# Substitutions in a minibinder against a Shouchella clausii phosphatase

The target was the nucleoside triphosphate/diphosphate phosphatase from Shouchella clausii.

Target sequence: MSFPKEGSTIQIHSYKHNGKLHRIWEDTIVLKGTSKVVVAGNDRIIVREADGRNWRTREPAICYFDAEQWFNMICMLRADGIYYYCNLGTPFTWDEEALKYIDYDLDIKVYPDMTMKLLDEDEYELHSKLMKYPPELDVILRKSVDELISWIHQRKGPFAPQFVENWYERYLQYR

Starting minibinder: MTETPEEAVERRMRELVEAFREFHRTGDFRGVGKAAPELFEAAKRAHGPYAMEAYPQAIHEVLSQVLREQ

Modelled complex:
């Protein structure tokens, strides 16, 4: 099984349950590439939305993907601290061009003080009906929300002190 | 005797069903994390550039089977 190589530029693709492409992050640099964890960085890159709109990101981000978790996150470095946008979705896959996952709508926003907010429950309920999400999906996503909250409380993984800052320093070496 | 690409997808789907059932019993997510990428690799071998048309459907089928009573 292959995985993205350190120093390479890749895309990140999210899909919805029905197989439709949802969002593309371009020009993301791999900082750590293993079968278990991918850490990547980007800054001022183009994001492509499902409706055809494009926009450019305005701050540096460190992206974290884990082969054994049904969440990933974009850690945004802002002037007042680090914000985490955590997506609930399948573990990542890799096809030599893009790192890919299925997005299941639910997101957790984490603020620099580690407070958090669950987002997009209305979107999840709508998509569950439209795409006929199997009941087991809700069980797994709720368990994954609990696991993510546990990581936040323990300051585990990307939430550890200096994790994002240290990977951002690495990103600056490749930029 | 060599497994066809389609047979490989079906086998990986069964493995992922069992990984989800184990997760349901124990709370251990690691089996799912390992089994899902293996299913994607099988889908890539069976479907080439169209793997992402097949993989979400395979995930749907797997999840539908985890708690199903026949």
């Amino acid at each position: 099984m292959s995985f993205p190589k350190e120093g390479s530029t890749i895309q990140i693709h999210s899909y919805k349950h029905n197989g439709k492409l949802h969002r593309i992050w371009e020009d993301t640099i791999v900082l750590k590439g293993t079968s278990k964890v991918v850490v990547a960085g980007n800054d001022r890159i183009i994001v492509r939305e499902a409706d055809g709109r494009n926009w450019r990101t305005r701050e540096p981000a460190i992206c974290y993907f884990d082969a054994e978790q049904w969440f990933n996150m974009i850690c945004m470095l802002r002037a007042d601290g680090i914000y985490y946008y955590c997506n609930l979705g399948t573990p990542f896959t890799w096809d030599e061009e893009a790192l890919k996952y299925i997005d299941y709508d639910l997101d957790i926003k984490v603020y620099p003080d580690m407070t958090m907010k669950l987002l997009d429950e209305d979107e999840y309920e709508l998509h569950s009906k439209l795409m006929k999400y199997p009941p087991e999906l809700d069980v797994i996503l709720r368990k994954s929300v609990d696991e993510l909250i546990s990581w936040i409380h323990q300051r585990k993984g990307p939430f550890a002190p200096q994790f994002v800052e240290n990977w951002y320093e690495r990103y600056l070496q490749y930029r | 005797m060599t497994e066809t690409p389609e047979e490989a997808v079906e086998r990986r789907m069964r493995e992922l069903v069992e990984a989800f059932r184990e997760f349901h019993r124990t709370g251990d997510f690691r089996g799912v994390g390992k089994a899902a990428p293996e299913l994607f690799e099988a889908a890539k071998r069976a479907h080439g550039p169209y793997a992402m048309e097949a993989y979400p459907q395979a995930i749907h089928e797997v999840l539908s089977q985890v708690l199903r009573e026949q």

All structures and outcomes here were computed, and none was confirmed by experiment.

## 1. Lys44→Arg and Leu63→Asn

In the starting binder, Lys44 lay against target Asp95 and formed a salt bridge with Glu96, while Leu63 rested on target Pro134, Glu136 and Leu137. The double mutant ranked far worse, and the model could not place it reliably. Arginine keeps the positive charge, so losing the hydrophobic leucine was the likelier cause, although neither substitution was tested alone.

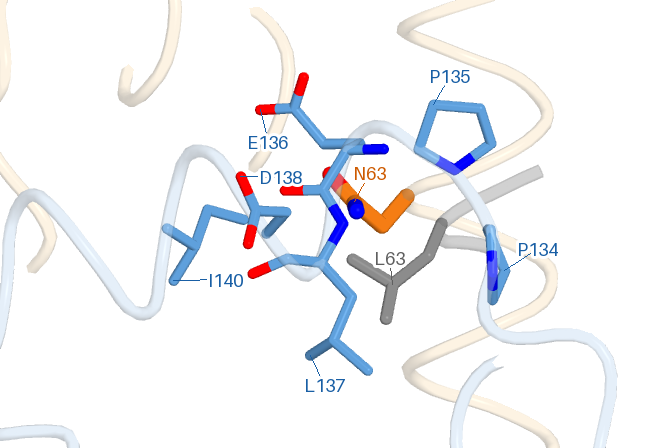
Leu63→Asn overlaid on the earlier design's pose, with the old side chain gray, the new one orange, and target residues including Pro134, Glu136 and Leu137 blue. Throughout, dashed lines are the polar contacts of just the one model drawn; the discussion ignores those that don't recur across predictions.

## 2. Gly33→Asn

Gly33, in the binder's second helix, only grazed target loop residues Ala67 and Glu68. Predicted binding was weaker with asparagine. The new side chain lay against Glu68 and hydrogen-bonded to its backbone, but binder Arg30 lost its own contact with Glu68, so the added bond may not have repaid what it displaced.

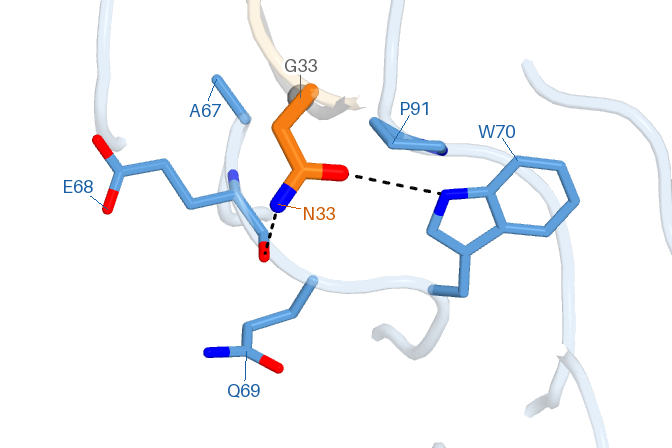
Gly33→Asn beside target Ala67, Glu68 and Trp70.

## 3. Phe40→Tyr and Leu67→Ser

Binder Phe40, in helix 2, sat on target strand residues Thr93 and Asp95, and Leu67, in helix 3, touched target Glu136. The calculation favored this mutant, which became the current lead. Tyr40 kept the Thr93 contact and hydrogen-bonded to target Asp95 and Lys100, while Ser67 met target Pro135 and bonded to the Glu136 backbone. Both new hydroxyls apparently found polar partners, and either could have supplied the gain.

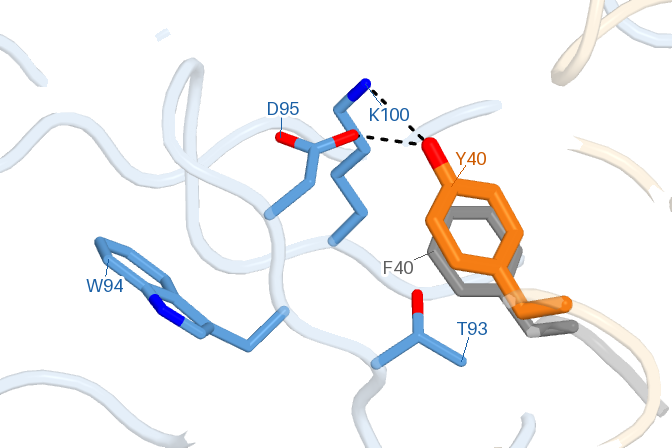
Phe40→Tyr with target Thr93, Asp95 and Lys100.

## 4. Tyr40→Asn

Asparagine replaced the binder tyrosine that engaged target Thr93, Asp95 and Lys100. By the model, this mutant was much less likely to bind than the current lead. No dependable complex emerged. Asparagine can form hydrogen bonds too, but it probably lacked the reach and packing surface of an aromatic ring.

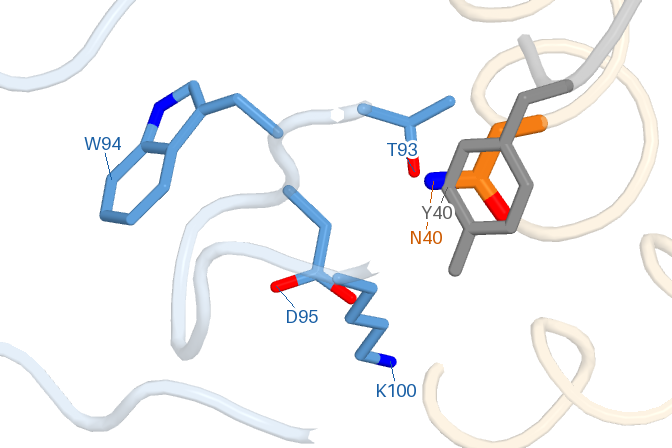
Tyr40→Asn with target Thr93, Asp95 and Lys100.

## 5. Val32→Pro

Val32, early in binder helix 2, leaned on target Trp70. The proline mutant ranked better and took over as the current lead. Pro32 itself only brushed Trp70, while binder Phe29 moved from target Ile140 to Lys143 and Ser144, and binder Lys44 left target Asp95. Proline is often tolerated near the start of a helix and may have helped by adjusting the local backbone, though the contacts gave no clear explanation.

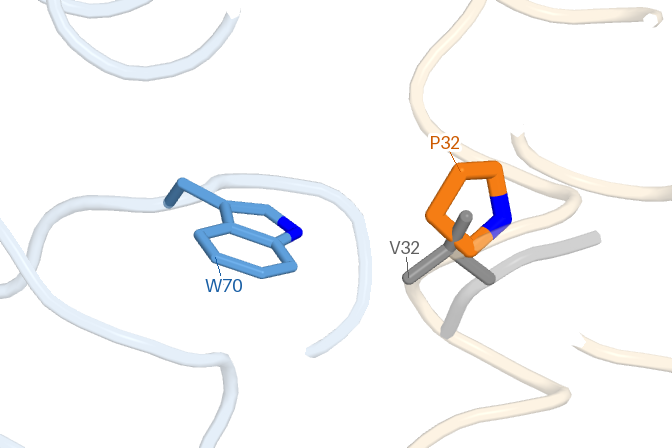
Val32→Pro next to target Trp70.

## 6. Phe23→Tyr and Ser67→Glu

Phe23, in binder helix 1, covered target Ile140 and Lys143, while Ser67 touched target Pro135 and bonded to the Glu136 backbone. This mutant was expected to be a weaker binder. Tyr23 kept the same partners, but Glu67 made no lasting contact. That pointed tentatively to position 67, where a hydrogen bond disappeared and a negative charge arrived near Glu136.

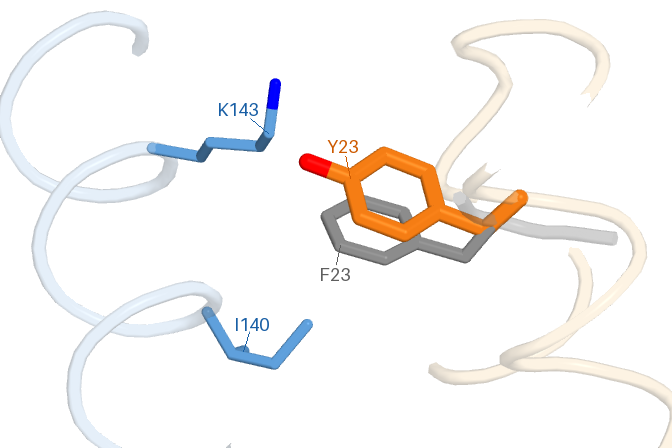
Phe23→Tyr with target Ile140 and Lys143.

## 7. Tyr55→Phe

Tyr55, in binder helix 3, lay on target strand residue Ile102. Removing its hydroxyl made predicted binding far weaker. Phe55 still touched Ile102, and binder Phe29 even regained target Ile140, so the contacts did not account for the drop.

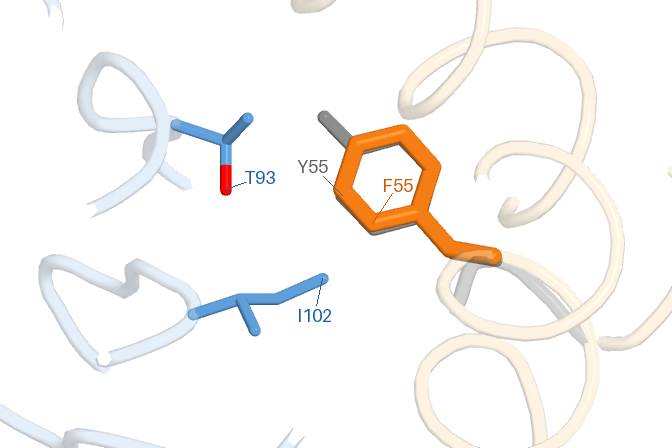
Tyr55→Phe with target Thr93 and Ile102.

## 8. Gly33→Met and Pro56→His

In the current lead, Gly33 skimmed target Ala67 and Pro91, and Pro56, in helix 3, fitted against target Gly19 and Ile102. The pair was strongly disfavored by the calculation, which found no trustworthy binding arrangement. Both substitutions added bulk near target loops, so crowding at either site was plausible.

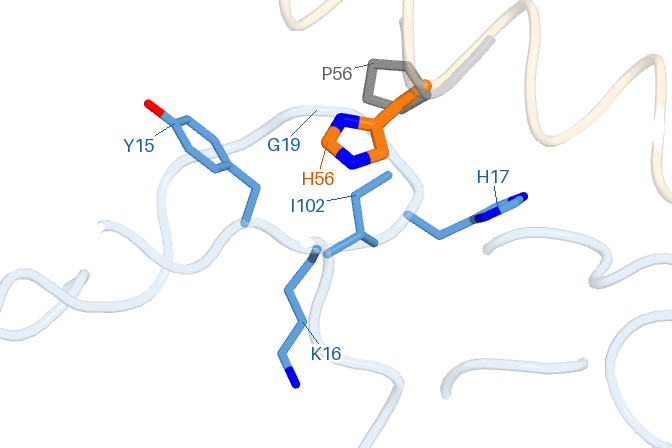
Pro56→His overlaid on the earlier design's pose, near target His17, Gly19 and Ile102.

## 9. Glu41→Lys

Glu41, in binder helix 2, made only glancing contact with target Met1. Reversing its charge left the ranking about the same, and the current lead stayed. Lys41 just reached target Ser2, suggesting a peripheral position where charge mattered little. Among other shifts, binder Phe29 traded target Trp70 for Ile140, and binder Lys44 regained target Asp95 but approached the similarly charged Lys100.

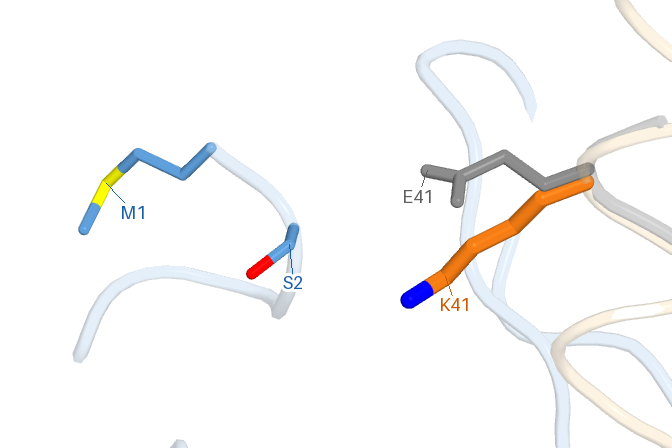
Glu41→Lys near target Met1 and Ser2.

## 10. Phe20→Trp and Pro32→Tyr

Phe20, in binder helix 1, spanned target Trp70 and Ile140, and Pro32 lightly touched the same tryptophan. This mutant ranked far worse. Its position on the target was uncertain, perhaps because the larger rings overfilled the space around Trp70, but their separate effects were unknown.

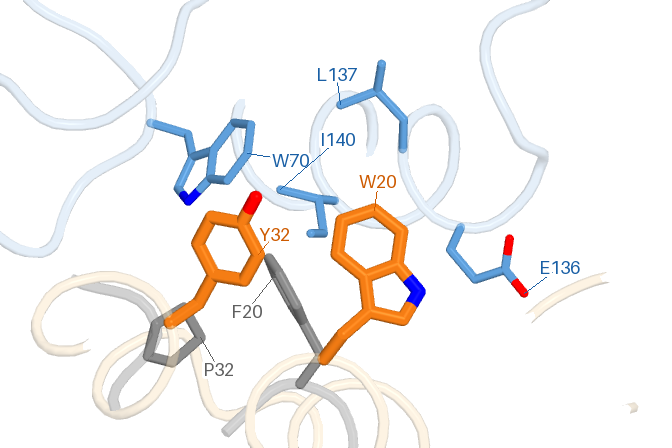
Phe20→Trp and Pro32→Tyr with target Trp70, Glu136, Leu137 and Ile140.

## 11. Tyr55→Val and Ser67→Val

Valines replaced binder Tyr55, which contacted target Ile102, and Ser67, which engaged target Pro135 and the Glu136 backbone. The model judged the mutant much less likely to bind and gave it no convincing placement. Two hydroxyls and a ring were gone, and β-branched valine is a relatively poor helix former. Any of these could have contributed.

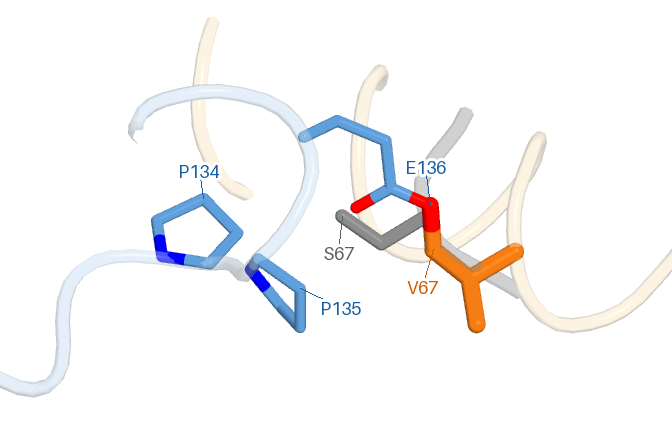
Ser67→Val beside target Pro134, Pro135 and Glu136.

## 12. Phe20→Val

This substitution shrank the binder side chain lying across target Trp70 and Ile140. Predicted binding weakened. Val20 touched target Glu136 and Ile140 but no longer Trp70, suggesting that it was too short to bridge the target's loop and helix.

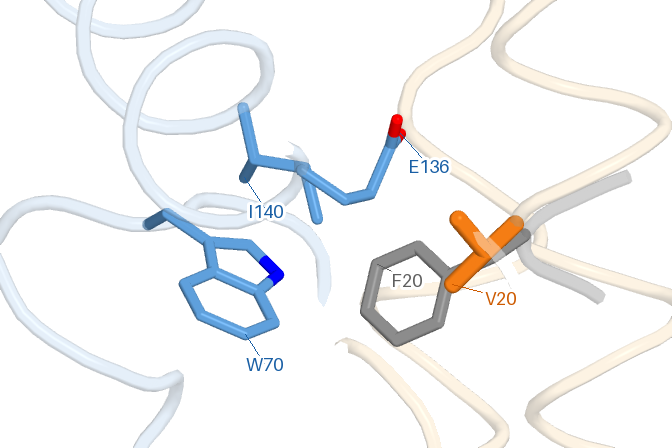
Phe20→Val with target Trp70, Glu136 and Ile140.

## 13. Phe29→Val and Pro56→Ala

Binder Phe29, in helix 2, contacted target Trp70, Lys143 and Ser144, while Pro56 sat against target Gly19 and Ile102. The mutant was expected to be a stronger binder and became the current lead. Val29 settled on target Ile140 and Lys143, and Ala56 made only light contact with target His17, Asn18, Gly19 and Ile102.

Elsewhere in the binder, Phe20, Phe23 and Pro32 gained packing against target Glu136, Val139 and Trp70, respectively. The smaller side chains may have let the binder seat more closely, and alanine may have relieved strain from a proline within helix 3. Neither substitution could be credited alone.

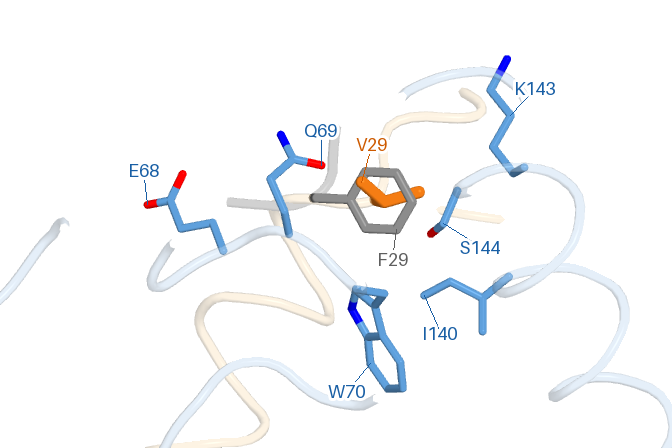
Phe29→Val among target Trp70, Ile140, Lys143 and Ser144.

## 14. Tyr40→Phe and Leu63→Met

Binder Tyr40 touched target Thr93 and hydrogen-bonded to Asp95, and Leu63 lay on target Pro134, Glu136 and Leu137. Predicted binding was essentially unchanged, so neither substitution was kept. Phe40 contacted Thr93 and Asp95 without the hydrogen bond, while Met63 retained leucine's partners and also reached target Trp70. Both conservative changes may have been tolerated, or extra packing may have offset the lost bond.

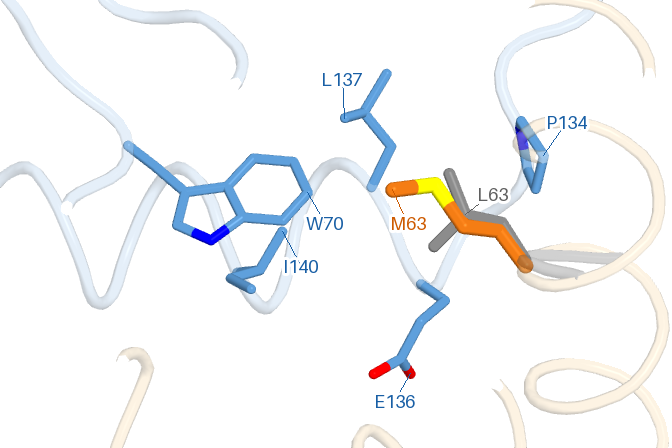
Leu63→Met with target Trp70, Pro134, Glu136 and Leu137.

## 15. Gly33→Ser and Pro37→Gly

Both helix 2 residues met the target only faintly, Gly33 at target Ala67, Glu68, Trp70 and Pro91, and Pro37 at target Ala67 and Pro91 through Thr93. The calculation showed no real preference, and the current lead stood. Ser33 hydrogen-bonded to Trp70 and the Glu68 backbone, and Gly37 grazed target Met1. Binder Val29, Pro32 and Lys34 lost their packing against target Lys143, Trp70 and Glu68, respectively, possibly cancelling the benefit of the new bonds.

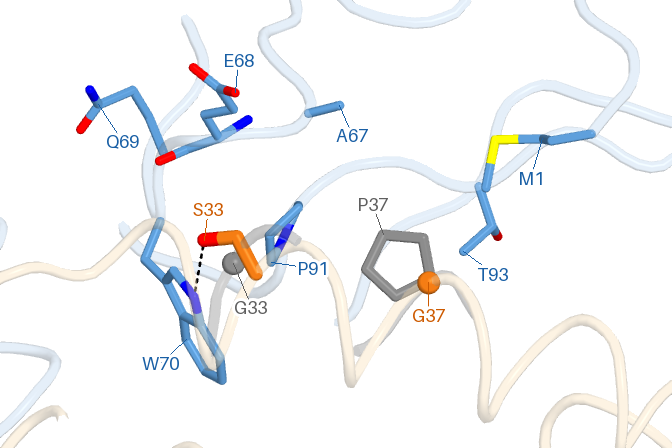
Gly33→Ser and Pro37→Gly with target Met1, Glu68, Trp70 and Pro91.

## 16. Gly33→Tyr and Glu41→Ala

Binder Gly33 sat lightly against the target loops bearing Glu68 and Pro91, and Glu41 just reached target Trp94. This mutant ranked worse and was not kept. Tyr33 rested on Pro91, and Ala41 had no consistent partner. Despite some new contacts elsewhere, binder Pro32 came away from target Trp70 and Ile140, and Phe20 from target Glu136. Since position 41 had tolerated lysine, the bulky tyrosine was the more likely cause.

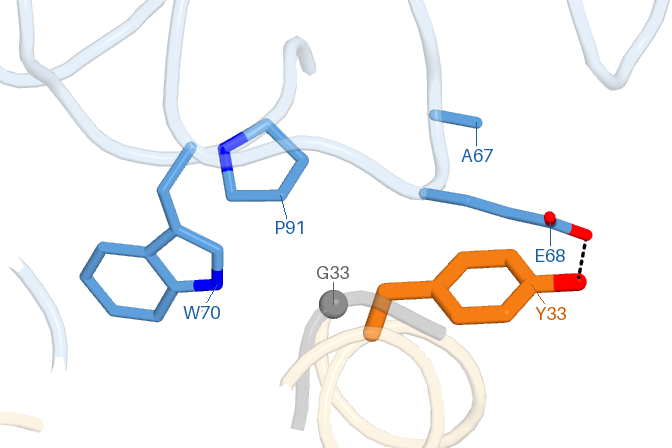
Gly33→Tyr with target Ala67, Glu68, Trp70 and Pro91.

## The final design and what the predictions favored

The best design was mutant 13, which carried Phe29→Val, Val32→Pro, Phe40→Tyr, Pro56→Ala and Leu67→Ser. It ranked far better than the start, and its interface was predicted with confidence.

Final sequence: MTETPEEAVERRMRELVEAFREFHRTGDVRGPGKAAPELYEAAKRAHGPYAMEAYAQAIHEVLSQVSREQ

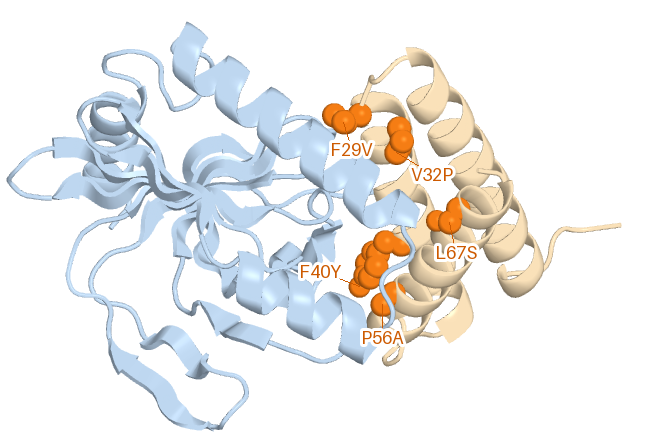
The whole final complex, with the target pale blue, the binder pale orange, and side chains that differ from the start as orange spheres.

The predictions favored a closely fitted hydrophobic surface over target Trp70 and the helix running through Glu136, Ile140 and Lys143. Binder Phe20, Phe23, Val29, Pro32 and Leu63 supplied it. Size appeared to matter: phenylalanine beat valine at position 20, and position 63 seemed suited to leucine or methionine.

Against the target's strands, the model preferred an aromatic ring at binder position 40, over target Thr93 and Asp95, and specifically tyrosine at position 55, over target Ile102. Small residues did well at position 56 and at position 67, where serine bonded to the target backbone, although each arrived with a second substitution. Binder His24 and His60 hydrogen-bonded to target Glu136 and His17, respectively, and Met52 contacted target Tyr15, Lys100 and Ile102, but these positions were never varied.

The calculations argued against removing the rings at binder positions 20 and 40 or the hydroxyl of Tyr55, and against residues larger than serine at position 33. Paired substitutions also cast suspicion on extra bulk at 20, 32 and 56, asparagine at 63 and glutamate at 67. New hydrogen bonds brought no predicted gain where neighboring packing was lost.